# Mutating a minibinder against an IPExxxVDY family protein

The starting design is a 63-residue minibinder that rests two helices against its target, an IPExxxVDY family protein.

Target sequence: MTILKLKLDQDQLVEDFFESSHLIGIASTARDYQLCWQINRHLHTNFRVNNSLEITLTKKNRSYHFPVLDFHEPTNAVVHYCYNNHCQAEFLLPELKQIHFLWMIKGDYYQQEDVKKIVEELRHVPQVQLVSLLDIREIRNKMNLIF

Starting design: NLSPAEEYAEEYEQLAEMIPIMRGDRPGGPFTREEVRAALEDFGPPSIPITDEVIDILLRLRA

All structures and outcomes here come from computational prediction, and none has been tested by experiment.

On the binder's first helix, Q14 and E17 lie against target W37, M18 covers target Y33, Q34 and W37, and M22 touches target Y33. Binder I21 nestles among target Y33, C36 and W37, and its backbone hydrogen-bonds to that of target V49. Further hydrogen bonds link binder P20 to target R48, and binder R23 and D25 to target N51. From the second helix, D42 forms a salt bridge with target R31.

## 1. M18T

With M18T in the binder, predicted binding is weaker. Methionine spans target Y33, Q34 and W37, whereas the mutant has no reliable placement. Threonine is probably too short to cover this largely aromatic patch, so M18 stays.

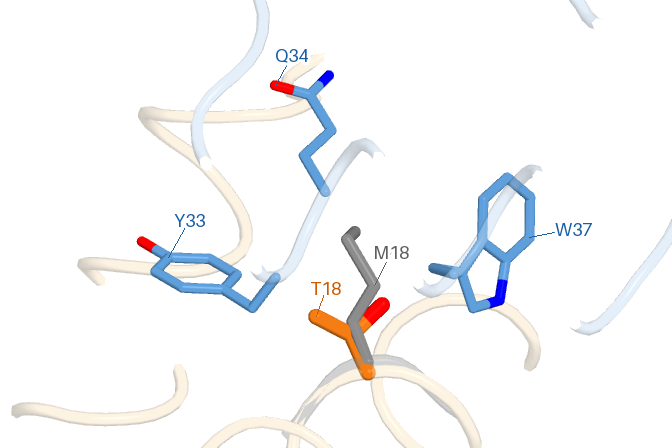
M18T, with the old side chain in gray, the new one in orange, and target Y33, Q34 and W37 in blue. The close-ups each come from a single predicted structure, whose polar contacts are dashed; a bond that most other predictions lack is treated as absent in the text.

## 2. R23V

R23V leaves predicted binding essentially unchanged. Either residue bonds to target N51 through its backbone, which may explain the tolerance. Elsewhere, binder D42 loses its salt bridge to target R31 and its hydrogen bond to target Y33. The starting design is retained.

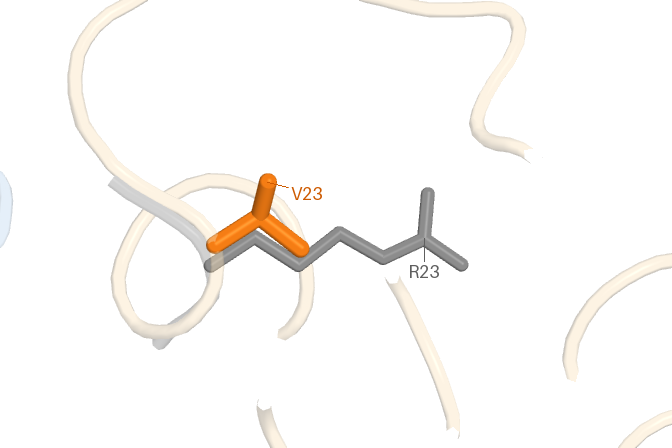
R23V, with no target residue near enough to be drawn.

## 3. M18Q, I21T and G24M

The design combining M18Q, I21T and G24M is predicted to bind more weakly and is set aside. It has no dependable bound position. Two hydrophobic residues facing target Y33 and W37 become polar, and a loop glycine gains a long side chain. Any of these could be responsible.

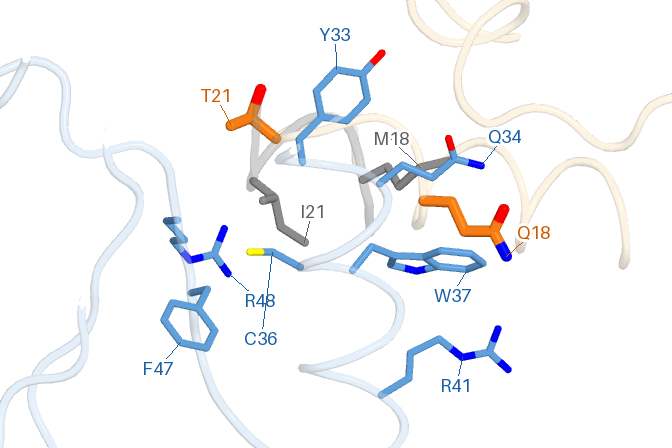
I21T and M18Q overlaid on the earlier pose, near target Y33, Q34, C36 and W37.

## 4. I21P

The predicted effect of I21P is negative. Isoleucine supplies both packing and a backbone bond to target V49, while the mutant cannot be placed with confidence. Proline lacks an amide hydrogen and may distort the helix as well as filling the site poorly. I21 stays.

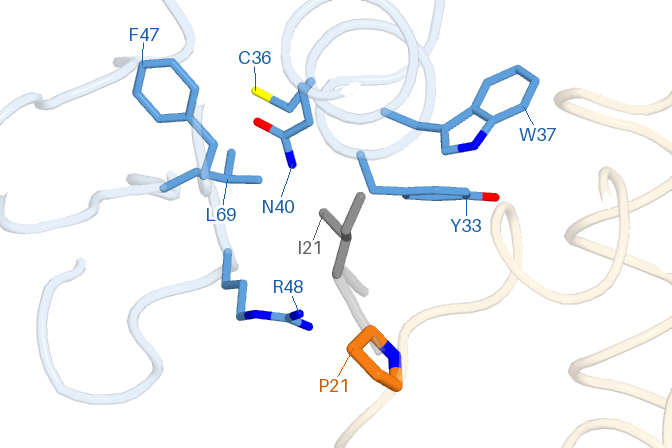
I21P overlaid on the earlier pose, near target Y33, C36, W37 and F47.

## 5. I21A, F43M and G44A

Together, I21A, F43M and G44A are computed to be unfavorable, and none is kept. No clear binding mode emerges. Binder F43 and G44 only graze target Q34, so losing the well-packed isoleucine is a plausible cause, though this design does not isolate it.

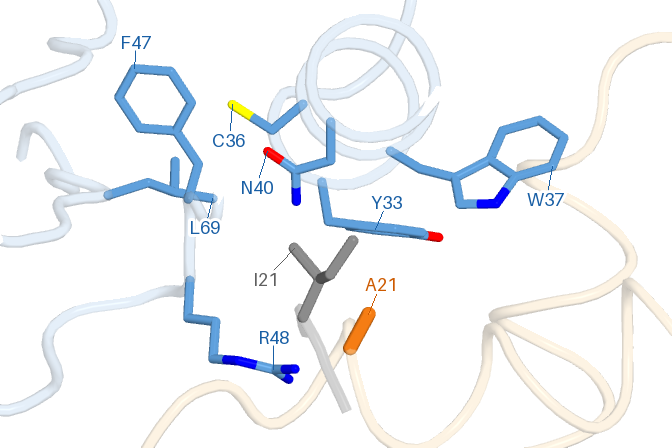
I21A overlaid on the earlier pose, near target Y33, C36, W37 and F47.

## 6. M22F

Predicted binding is reduced by M22F. Methionine rests against target Y33, but with phenylalanine the binder's position becomes uncertain. A rigid ring may be hard to accommodate in this version of the binder, and the starting design stands.

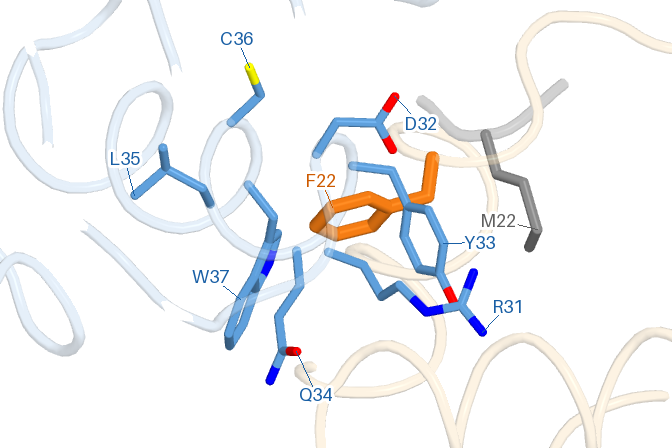
M22F overlaid on the earlier pose, near target R31, Y33 and W37.

## 7. E17D, P20R and G44E

With E17D, P20R and G44E, predicted binding is stronger, making this the best design so far. The contacts do not explain the gain. Binder D17 loses the hydrogen bond and most of the packing that E17 has with target W37, R20 loses proline's backbone bond to target R48, and E44 finds no lasting partner. All three go forward, with their separate effects unknown.

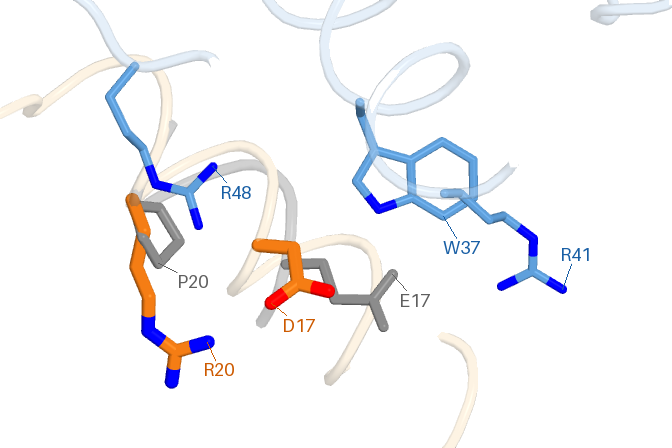
E17D and P20R beside target W37, R41 and R48.

## 8. M22Y

The M22Y design is predicted to bind more weakly than the best design so far. Tyrosine lies against target Y33 just as methionine does, so the contacts offer no clear reason. Design 7 is retained.

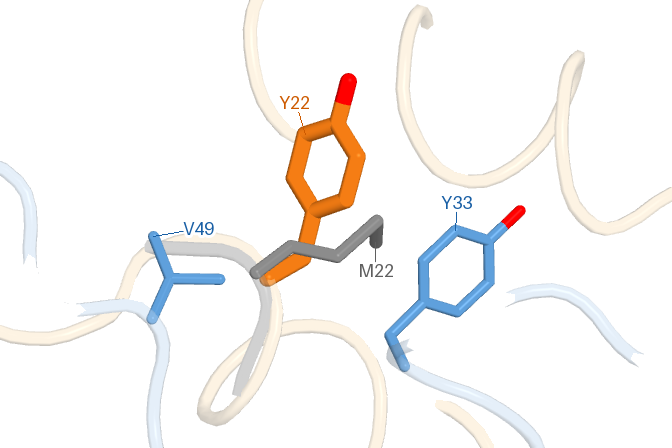
M22Y beside target Y33 and V49.

## 9. D42E

D42E improves predicted binding and is carried forward. Glutamate keeps the salt bridge to target R31 and the packing against target R31 and Y33, but gives up the hydrogen bond to Y33. Binder F43 now meets target W37, while binder I21 leaves target Y33. The extra methylene may let the charges pair while the binder settles differently.

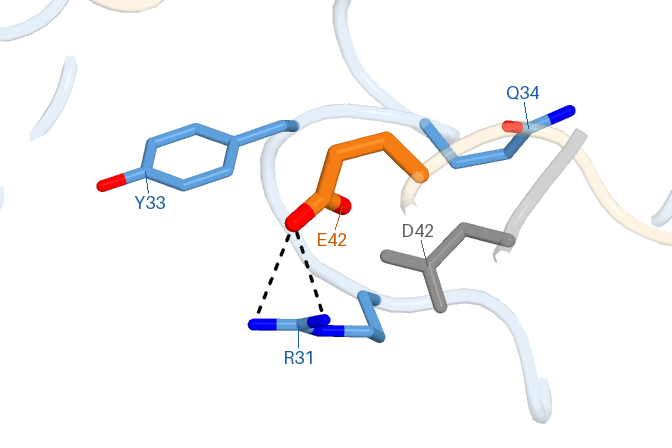
D42E beside target R31, Y33 and Q34.

## 10. R26Q

R26Q has a negative predicted effect and is dropped. Both residues merely brush target N51 from the binder's loop, so direct contacts do not account for the loss.

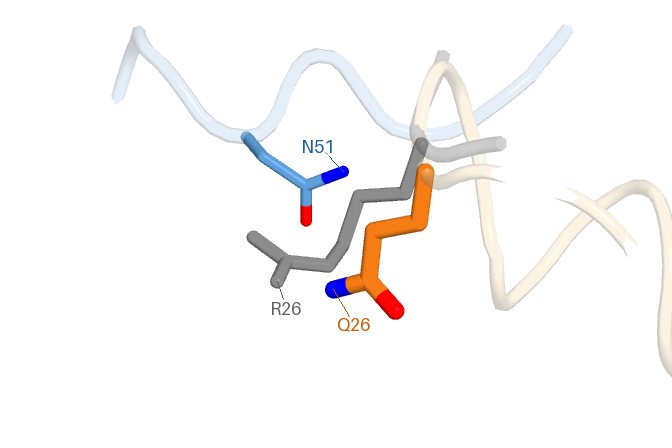
R26Q beside target N51.

## 11. I21T

Predicted binding is much weaker with I21T alone. In the best design so far, isoleucine presses against target W37 and bonds to the backbone of target V49, but the mutant lacks a convincing placement. Threonine keeps the branched shape while being smaller and polar, which suggests that hydrophobic bulk matters here. I21 is retained.

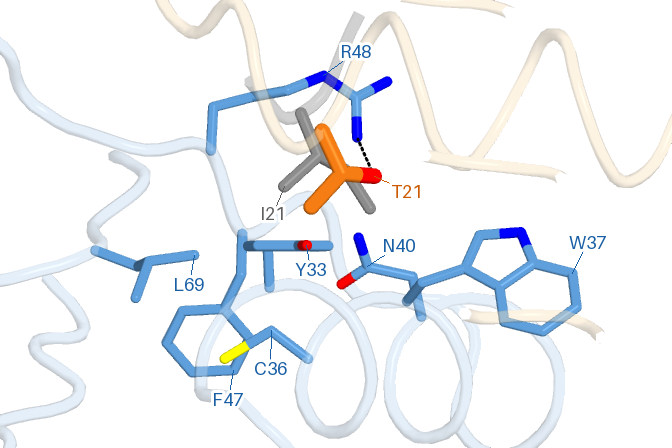
I21T among target Y33, C36, W37, F47 and L69.

## 12. G24V

G24V is computed to be strongly unfavorable. Glycine makes only glancing contact with target R48, V49 and N51, yet with valine the arrangement of the complex becomes uncertain. The loop may need a backbone shape that glycine adopts easily, or may lack room for a side chain. G24 stays.

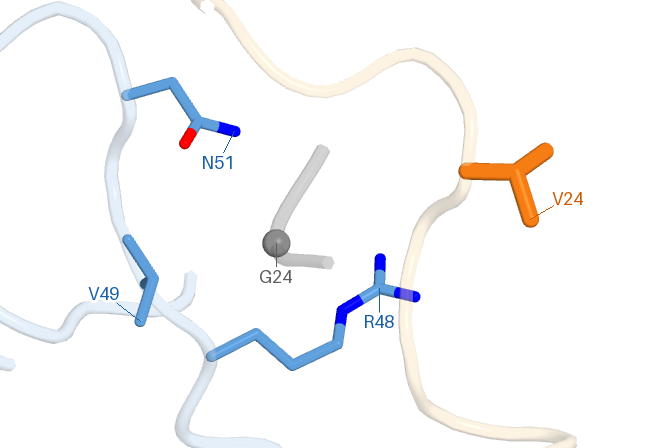
G24V overlaid on the earlier pose, near target R48, V49 and N51.

## 13. I21W

I21W greatly reduces predicted binding and is rejected. The isoleucine's fit against target W37 gives way to a complex with no trustworthy arrangement. Tryptophan is probably too large: taken with the threonine and proline results, this suggests a site that selects for shape as well as hydrophobicity.

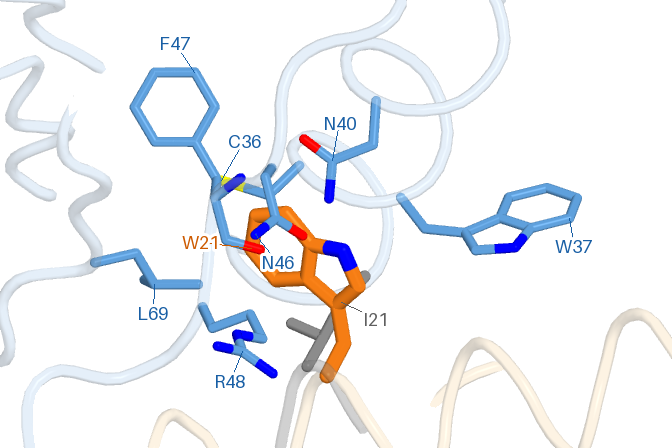
I21W overlaid on the earlier pose, near target C36, W37, F47 and L69.

## 14. R23A

With R23A, predicted binding is weaker, so design 9 stands. The backbone bond to target N51 survives. Binder D17 gains packing with target W37 and binder I21 with target Y33 and C36, while binder F43 leaves target W37. These mixed shifts give no clear explanation.

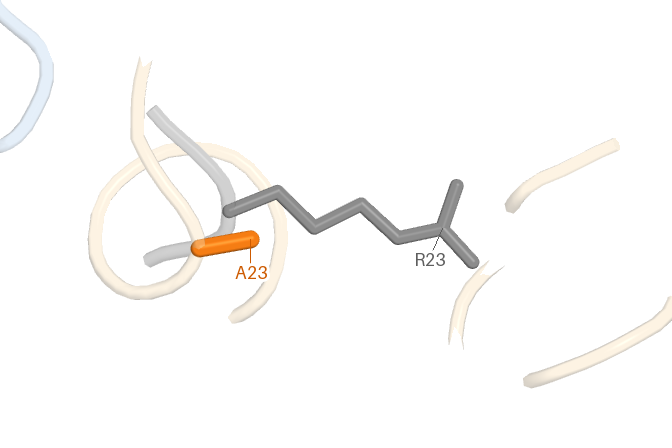
R23A, with no target residue close enough to show.

## 15. Q14Y

The predicted effect of Q14Y is negative, and glutamine stays. Both side chains lie against target W37. The aromatic ring brings no new partner, and the contacts leave its cost unexplained.

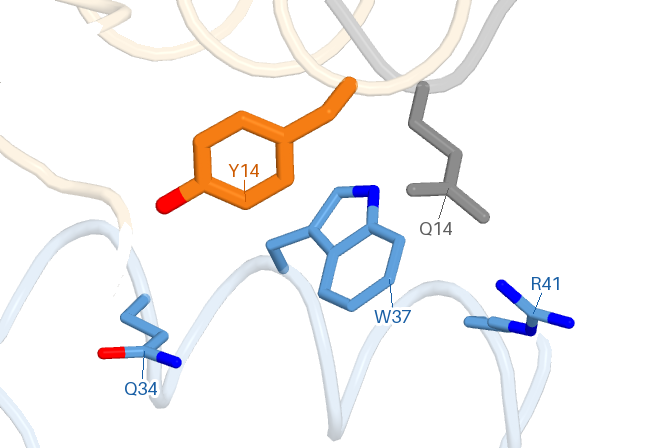
Q14Y beside target Q34, W37 and R41.

## 16. R23V

With R23V added to design 9, the binder is predicted to bind more tightly and becomes the best design so far. The backbone bond to target N51 persists. Binder D17, R20 and I21 gain packing with target W37, R48 and Y33 respectively, while binder E42 and F43 lose theirs with target R31 and W37.

The same mutation is neutral in design 2, so its benefit appears to depend on the mutations adopted since. Because alanine does worse, simply removing arginine seems insufficient.

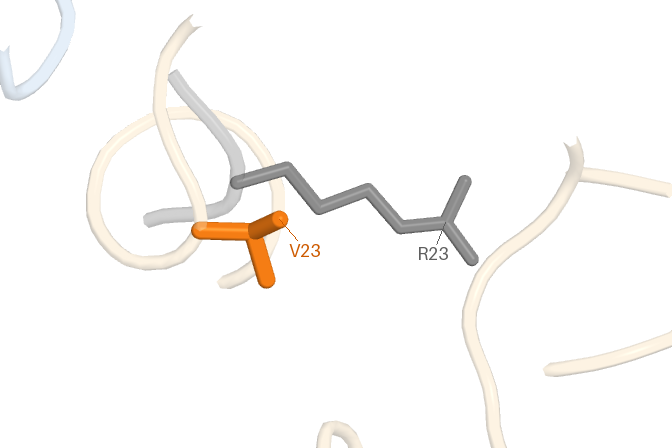
R23V, with no target residue within drawing distance.

## 17. M22Y

Adding M22Y to design 16 improves predicted binding, and the mutation is kept. Tyrosine maintains the contact with target Y33. Binder D25 now bonds to target N51 through its backbone, and binder R20 loses its packing with target R48. This design differs from design 8 only by D42E and R23V, which may position the binder to accept the ring.

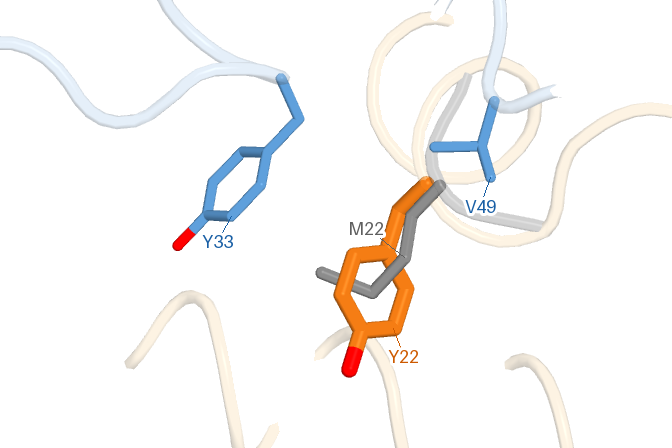
M22Y next to target Y33 and V49.

## 18. M18E

M18E is computed to be unfavorable, so methionine stays. Glutamate still reaches target Y33 and W37, but binder E42 loses the packing and hydrogen bond it has with target Y33 in design 17. As with threonine, a polar side chain probably suits this aromatic surface less well than methionine.

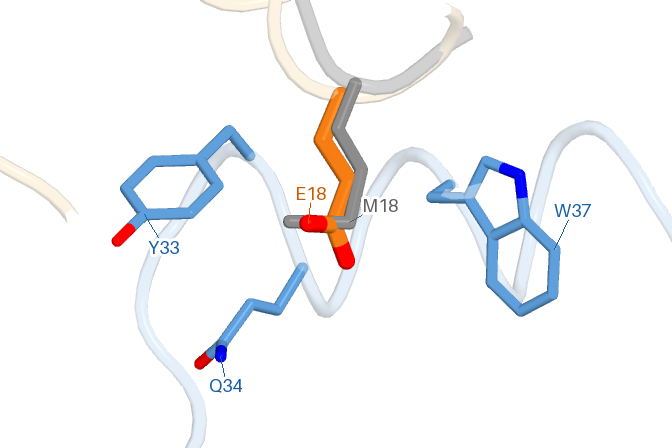
M18E beside target Y33, Q34 and W37.

## 19. Y12L

Predicted binding is stronger with Y12L, which is adopted. Neither residue has a persistent target contact, so the effect is probably indirect, perhaps through the binder's own packing. Binder E44 gains contact with target R31 and a backbone hydrogen bond to target Y33, while binder Y22 and E42 lose their hold on that tyrosine.

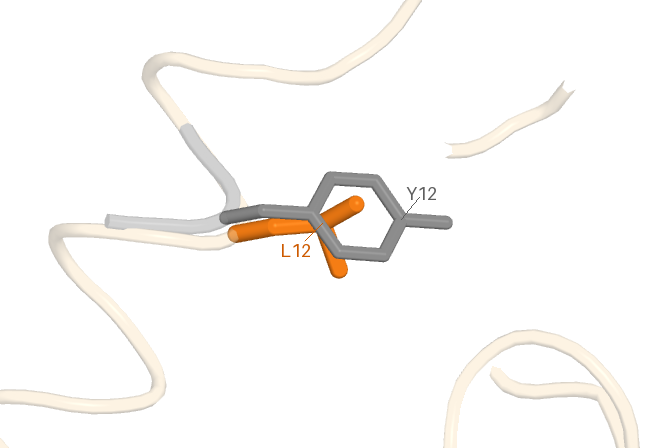
Y12L, with no target residue near enough to appear.

## The best design

Design 19 is the best overall, and its predicted binding is far stronger than that of the starting design.

Final sequence: NLSPAEEYAEELEQLADMIRIYVGDRPGGPFTREEVRAALEEFEPPSIPITDEVIDILLRLRA

It carries Y12L, E17D, P20R, M22Y, R23V, D42E and G44E, and its interface is modelled with confidence.

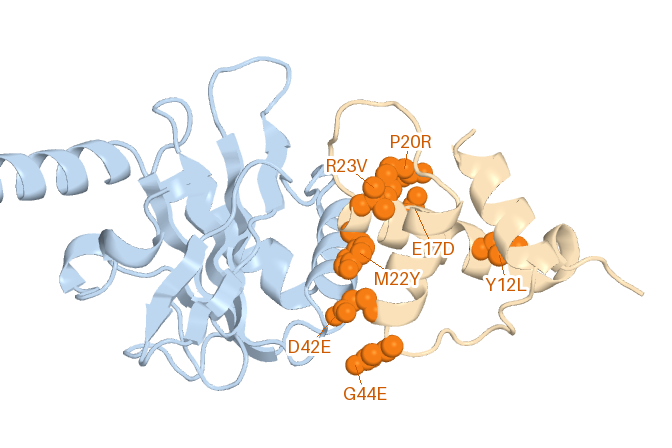
The final complex, with the target in pale blue, the binder in pale orange and the mutated side chains as orange spheres.

## What this target wants from a binder

The predictions favor a hydrophobic center over target Y33, C36 and W37, supplied by methionine at binder position 18 and isoleucine at 21. Binder Q14 and D17 flank target W37, and binder F43 rests against target Y33.

At one edge, the backbones of binder I21 and D25 bond to target V49, and that of binder V23 to target N51. At the other, an acidic residue at binder position 42 pairs with target R31, with glutamate preferred to aspartate. Binder E44 also contacts target R31, Y33 and Q34, though its own contribution is never isolated.

The predictions disfavor polar residues at binder positions 18 and 21, proline or tryptophan at 21, and valine in place of G24. Q14Y and R26Q also reduce predicted binding, for less clear reasons. Leucine is favored at position 12, outside the interface. Tyrosine at 22 and valine at 23 are favored only once other mutations are in place, so such positions are worth revisiting as a design changes.